A phenylalanine on the N-terminal loop, beside a helical face rich in tyrosine and aliphatic side chains, was the landmark of this site. The target was a CID domain-containing protein from Nosematidae, and the binder a 64-residue minibinder.

Target sequence: MTFFSKDYFLKLLKELTIADEQIKSLGVYVISFKEEYDNILEAYSFLYKDSSIHHKLVLLYLANQILQSVKGNDDSISGLQNGFKKFIIENFFKSKREALPYSTICEKFNDLERVWKERGVVKLQ

Starting binder: SLEKEVERLIEEAESNPNVSEKGRKMVKKVRDRVEKYIGPGKYGAFLLKLLKAILEPVLEAASQ

In silico complex, binder last:
């Protein structure tokens, strides 16, 4: 039994901003409900695809926070890690291209790419 | 207000005998971990909504 609500999680994702305390707190929420990783990734992916480029950046900051925070190798942690890594590999460069007209957003995409390459969090091609 | 609403939910979660131990532990775990990052007493609107998102399912389960 779980107290995870996909509807409440979607509402939090929609209201999320780049504010550090919000990113960190929602990261804690996700990791606390790690056994729901399939539902978490489904909700995240659904919202991401319909989001503005600014909000896609916010969601990518959340993905980065989660990937930096997960520890251990149980199935639910592996589910979160692999799911967010796969999502980033499949979507990051498409979104980076979408960000090109917006210099500030584009710069933040470059920052994320640099962090992931330097720390080996995600294997970008 | 959202602050009053979340306070009511916390009080109900603490006083309701049907709230499971698993539910209480989940609420406490999330609150403790969040406060570690942002410090105690920094409950902006987003954190209050996050707490509501945990409290309401816990209380709904208790009412089943």
């Amino acid at each position: 039994m779980t107290f995870f609500s996909k509807d409440y999680f979607l509402k939090l994702l929609k209201e999320l901003t780049i504010a550090d305390e919000q990113i960190k707190s929602l990261g804690v929420y996700v990791i606390s409900f790690k056994e729901e990783y399939d539902n978490i990734l489904e909700a995240y992916s659904f919202l991401y695809k319909d989001s503005s480029i600014h909000h896609k950046l916010v969601l990518l900051y959340l993905a980065n926070q989660i990937l930096q925070s997960v520890k251990g190798n149980d199935d639910s942690i592996s589910g979160l890690q692999n799911g967010f890594k796969k999502f980033i590999i499949e979507n990051f460069f498409k979104s980076k291209r979408e960000a090109l007209p917006y210099s500030t957003i584009c710069e933040k995409f470059n920052d994320l790419e640099r962090v992931w390459k330097e720390r080996g969090v995600v294997k970008l091609q | 207000s959202l602050e009053k609403e979340v306070e009511r939910l916390i009080e109900e979660a603490e006083s309701n005998p049907n709230v499971s131990e698993k539910g209480r532990k989940m609420v406490k775990k999330v609150r403790d971990r969040v406060e570690k990052y942002i410090g105690p007493g920094k409950y902006g609107a987003f954190l209050l909504k996050l707490l509501k998102a945990i409290l309401e399912p816990v209380l709904e389960a208790a009412s089943q």

All structures and outcomes here were computed, and none was confirmed by experiment.

The binder began with helix 2 lying along target K24, S25, V28 and S32. From helix 3, F46, L50 and I54 covered a hydrophobic strip that included target L12, L26, Y29 and F33, while P57, V58 and A61 gathered around target F3. Each trial was made on, and compared with, the best design so far, called the template.

## Trial 1: M26N

M26N, in helix 2, was predicted to be severely damaging. The methionine had rested against target S32 and F33, whereas asparagine only grazed target F3, and binder K22 lost its hydrogen bond to the target M1 backbone. A short amide was probably a poor cover for this aromatic patch.

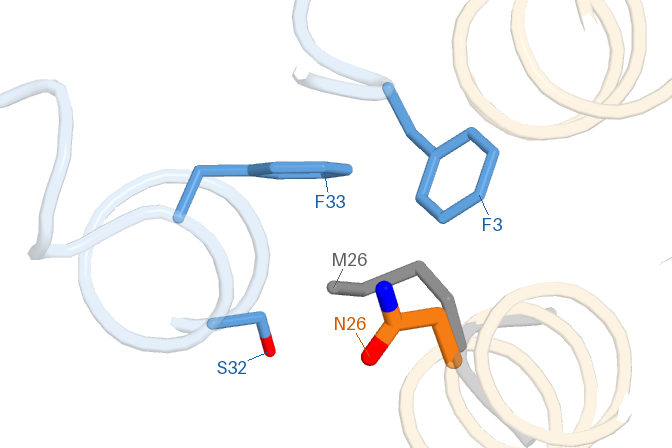
M26N beside target F3, S32 and F33, with the old side chain gray, the new one orange and target residues blue. Here and below, any dashes link polar atoms that lie close in one sampled model; some don't hold up in repeat predictions, and the text doesn't count them.

## Trial 2: V30A, Y37R, E56M

Together, V30A, Y37R and E56M scored below the template. Y37 had lain on target K24 and V28, E56 had hydrogen-bonded to target Y8, and V30 had been marginal. None of the replacements held a steady contact, and binder R33, V34 and I38 also lost packing. The blame could not be assigned to one change.

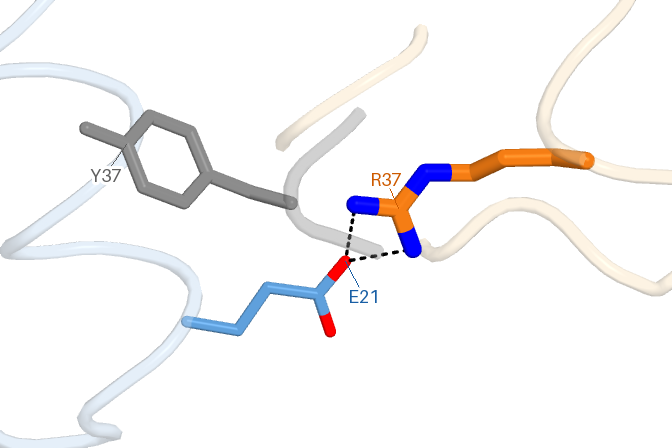
Y37R near target E21, with the old binder laid onto the new pose.

## Trial 3: S20E

With the loop change S20E, predicted affinity was higher. Serine had scarcely reached target F3, but glutamate lay against it, presumably offering its methylenes to the ring. S20E was carried forward.

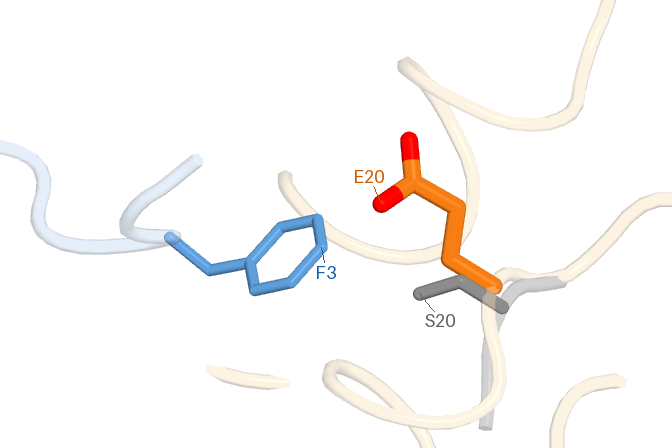
S20E beside target F3.

## Trial 4: I54N

I54N gave a far poorer predicted binder. The isoleucine had sat in helix 3 against target Y29 and F33, and with asparagine the binder could not be placed reliably. Burying an amide between aromatic rings likely cost hydration and returned little packing.

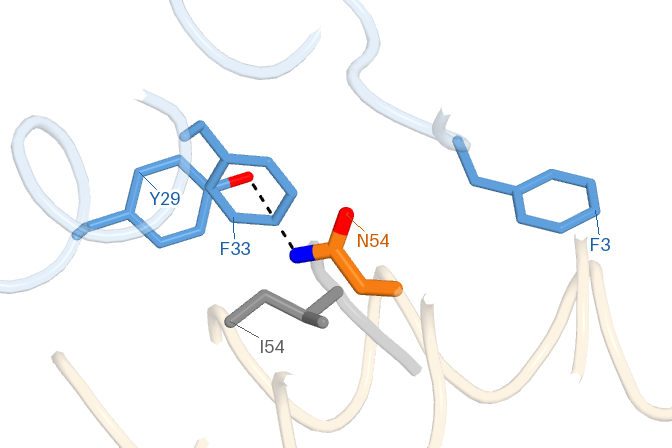
I54N with target F3, Y29 and F33.

## Trial 5: F46Y

The modelled interface improved with F46Y, which entered the template. Early in helix 3, phenylalanine had contacted target L12, E15, L16, Q22 and L26. Tyrosine instead met target E21, Q22 and S25, with a backbone hydrogen bond to E21, and the pose shifted.

Binder K29 gained a salt bridge to target E35 and a hydrogen bond to the target S32 backbone, and binder R33 also bonded to S32. Binder E20 and V34 lost their packing. The hydroxyl may have favored more polar surroundings, with the benefit coming from the whole rearrangement.

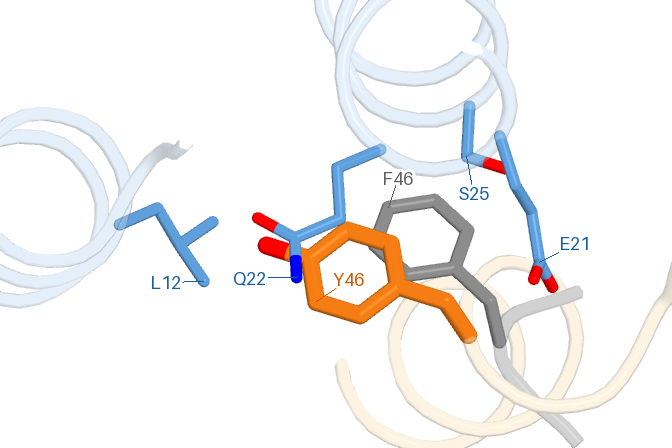
F46Y with target L12, E21, Q22 and S25, the old binder laid onto the new pose.

## Trial 6: V34F

V34F scored far below the template. The valine in helix 2 no longer had a stable contact, and phenylalanine reached target S25 and V28. However, binder L47 lost those same partners, binder K29 lost its salt bridge, and binder R33 came near the like-charged target K34. The ring seemed to crowd an occupied space, and new contacts from binder I38 and K49 did not compensate.

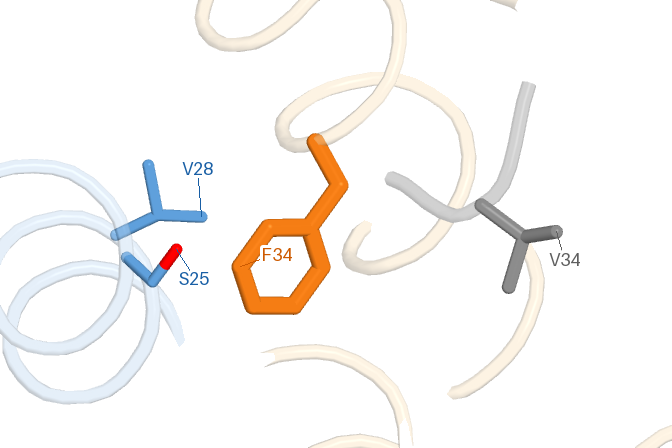
V34F with target S25 and V28, the old binder laid onto the new pose.

## Trial 7: G39K, P57K, V58I

The combination of G39K, P57K and V58I was predicted to be advantageous, and all three were kept. K57 leaned on target F3, which proline had only brushed, and I58 preserved valine's contact with that ring. Loop position 39 stayed off the interface. Binder Y43 gained target V28, while binder K22 lost its bond to target M1. Better enclosure of F3 was a plausible reason, though no change was isolated.

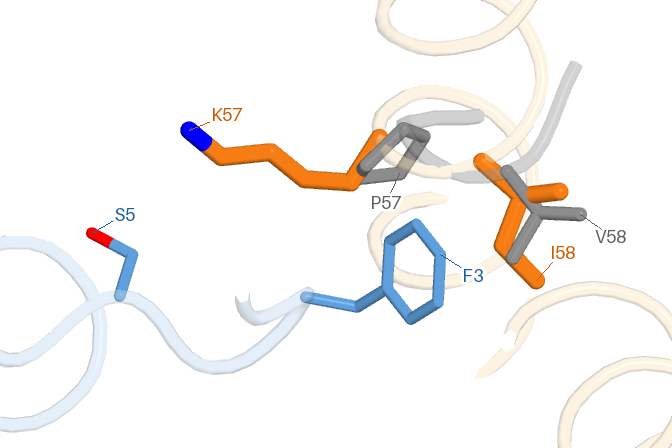
V58I and P57K near target F3 and S5.

## Trial 8: K29F, G44A, I54Q

Predicted affinity was much lower with K29F, G44A and I54Q, and no dependable pose emerged. Phenylalanine could not reproduce K29's polar links to target S32 and E35, and glutamine put an amide where I54 had met target Y29 and F33. G44 had only skimmed target E21. The result echoed I54N, but any of the three could have contributed.

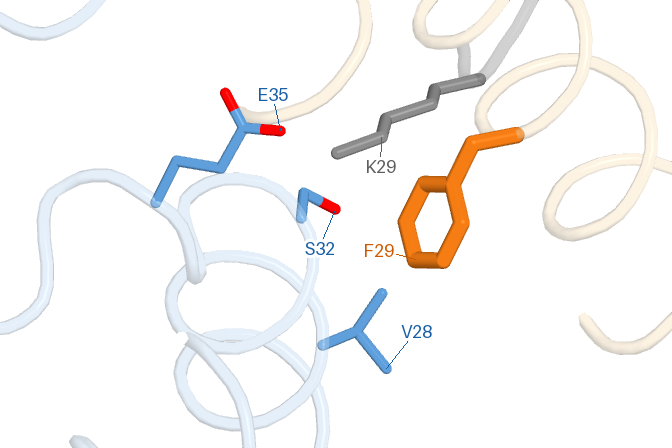
K29F with target V28, S32 and E35.

## Trial 9: A45D, Y46L, K49A

A45D, Y46L and K49A, all in helix 3, made a much poorer predicted binder, whose placement was uncertain. Y46 had been well seated on target E21, Q22 and S25, while A45 and K49 had lightly touched target E21 and Y8, respectively. Losing the ring or bringing an acid near E21 might each have hurt.

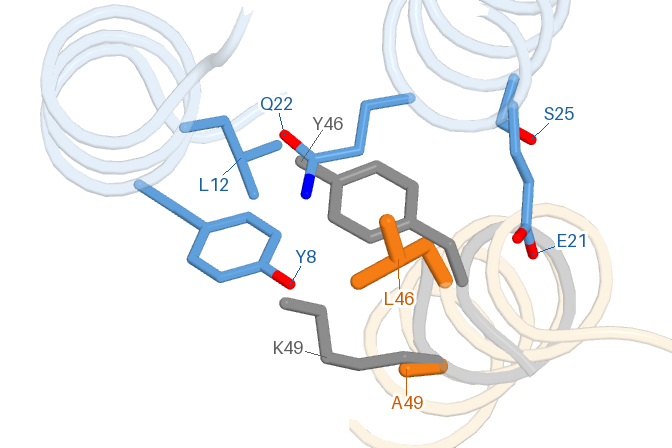
Y46L and K49A with target Y8, L12, E21, Q22 and S25, the variant laid onto the earlier pose.

## Trial 10: K22R

K22R was predicted to be tolerated, scoring about level with the template, which kept lysine. Lysine had grazed target F3, and arginine grazed target M1 and F3. Exchanging long cations at the rim apparently mattered little.

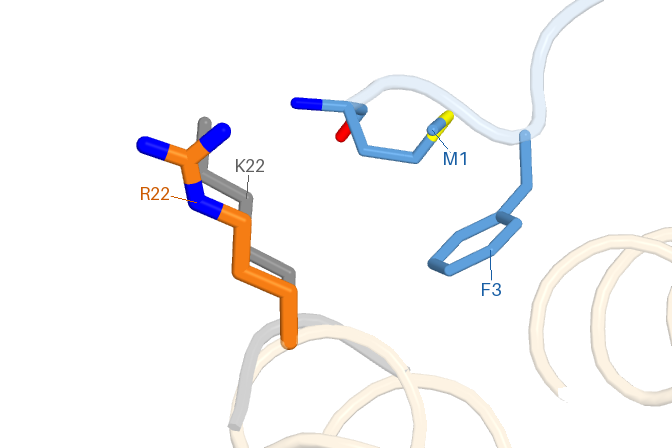
K22R near target M1 and F3.

## Trial 11: R33F

With R33F, the modelled interface deteriorated sharply. Arginine had both covered target V28 and hydrogen-bonded to target S32. Phenylalanine touched both but made no such bond, and the salt bridge from binder K29 to target E35 disappeared. This stretch of helix 2 seemed to need its polar links as well as packing.

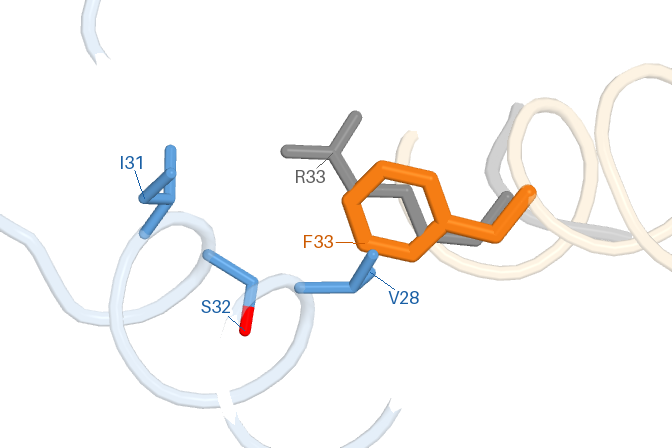
R33F with target V28, I31 and S32.

## Trial 12: I58D

I58D lowered predicted affinity. Isoleucine had nestled against target F3, whereas aspartate hardly reached it, and binder R33 came away from target V28. A short, charged side chain was presumably ill suited to a phenyl ring.

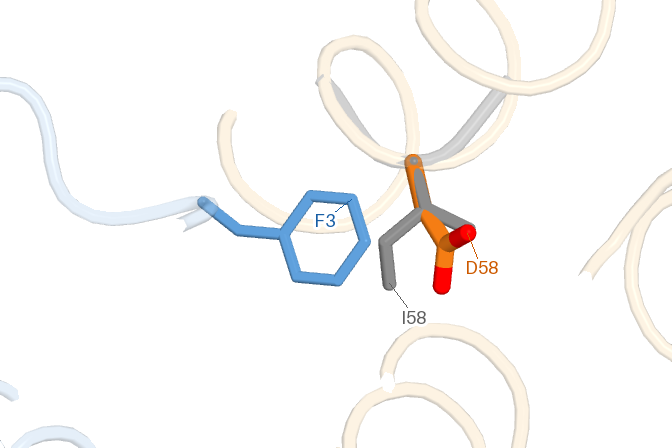
I58D beside target F3.

## Trial 13: Y43E, A45M, L50F

Y43E, A45M and L50F were jointly predicted to be very damaging. Y43 had spread over target K24, S25 and V28, but glutamate offered just a hydrogen bond to S25. Position 45 stayed marginal, and F50 retained leucine's partners, target L12, S25, L26 and Y29. Binder Y46 traded its bond to target E21 for one to Q22 and, like binder L47, lost target S25. Lost aromatic cover or crowding at position 50 could have been responsible.

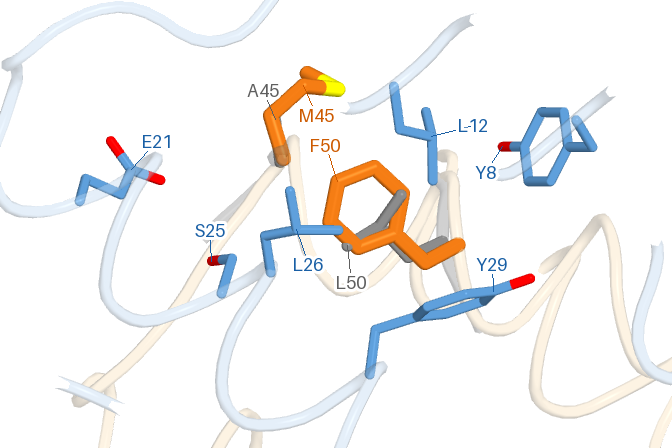
L50F and A45M with target Y8, L12, E21, S25, L26 and Y29.

## Trial 14: A53L

The helix 3 change A53L scored below the template. Both side chains lay against target Y8, so the contacts did not explain the loss. Space there may have been limited.

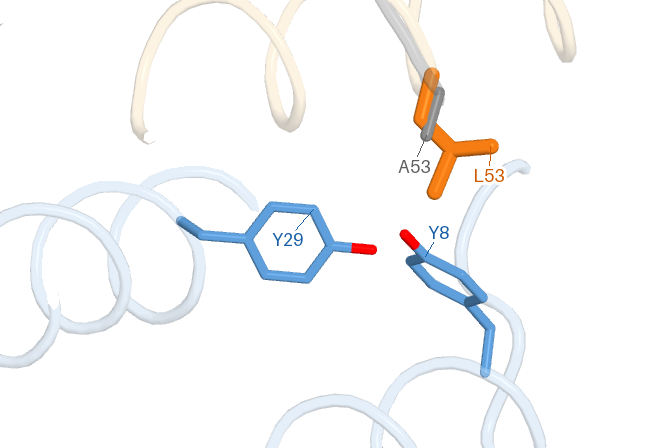
A53L with target Y8 and Y29.

## Trial 15: Y37I

Y37I yielded a poorer predicted binder. Isoleucine kept tyrosine's contact with target V28, but binder Y43 lost target S25, even as binder K22 regained its bond to target M1. The larger ring perhaps helped support the neighboring loop.

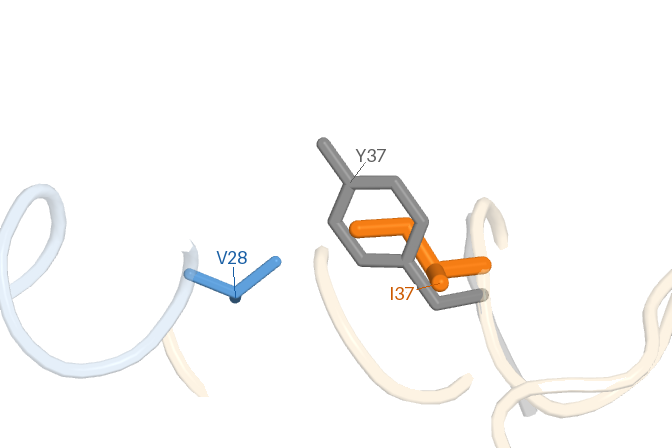
Y37I beside target V28.

## Trial 16: G23S

Predicted affinity fell steeply with G23S. Glycine, in helix 2, had made only slight contact with target F3, and serine pressed against it. With no contact lost, the cause was unclear, although even a small side chain might have obstructed close approach.

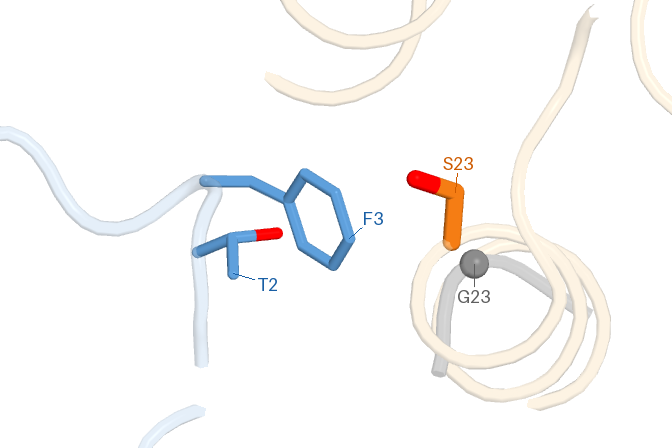
G23S near target T2 and F3.

## Trial 17: G23Y

G23Y scored far below the template. Unlike glycine, tyrosine sat firmly on target F3 and hydrogen-bonded to the target M1 backbone. That small and large replacements both added contact yet fared badly suggested that this spot was best left open.

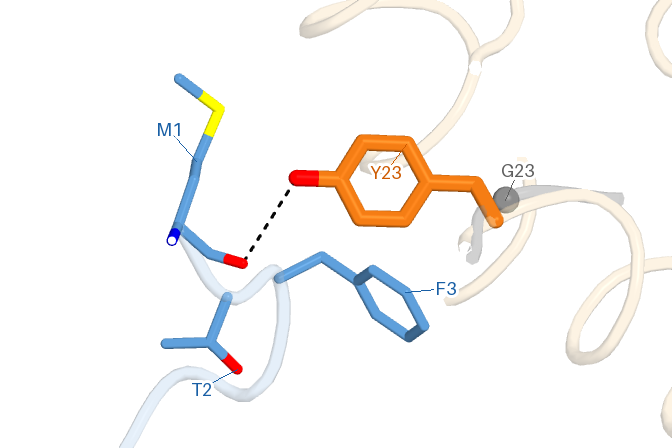
G23Y with target M1, T2 and F3.

## Trial 18: K57V

K57V left predicted affinity essentially unchanged and was not adopted. Valine rested on target F3 as lysine had, implying that the aliphatic portion mattered more than the charge.

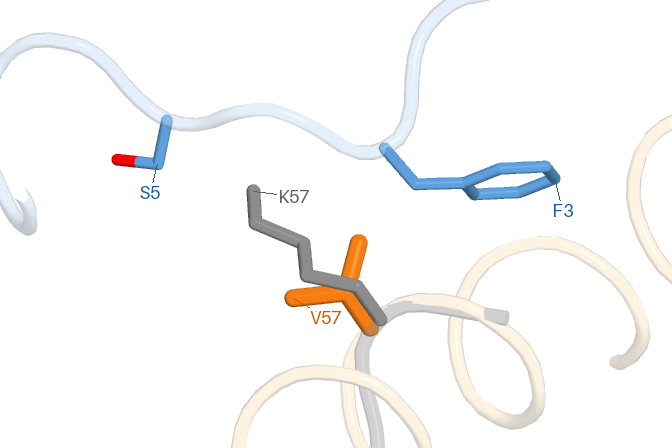
K57V near target F3 and S5.

## The final design

The best design was the template from trial 7, carrying S20E, G39K, F46Y, P57K and V58I. It was a far better predicted binder than the start, with a confidently modelled interface.

Final binder: SLEKEVERLIEEAESNPNVEEKGRKMVKKVRDRVEKYIKPGKYGAYLLKLLKAILEKILEAASQ

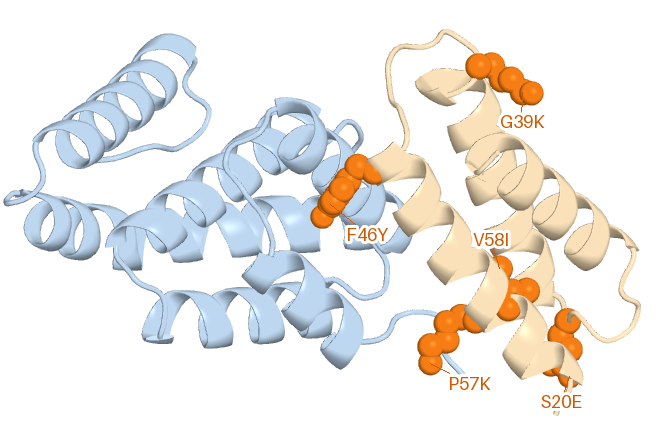
The final complex, with the target pale blue, the binder pale orange and side chains that differ from the start as orange spheres.

The predictions favored a hydrophobic center, with binder M26, L50 and I54 covering target L12, L26, Y29 and F33. Around target F3, they preferred aliphatic contact from binder positions 57 and 58, with glycine at 23. Against target Y8, alanine at 53 did better than leucine.

Along target E21 to V28, the favored design presented tyrosines at 37, 43 and 46 together with L47, although Y43 was never changed alone and L47 was never changed at all. Target S32 and E35 were best served by the long, basic hydrogen-bond donors at binder 29 and 33.

The predictions argued against short polar residues at binder 26, 54 and 58, added bulk at 23, 34 and 53, and phenylalanine at 33. They favored preserving the close fit and the polar links over adding contacts for their own sake.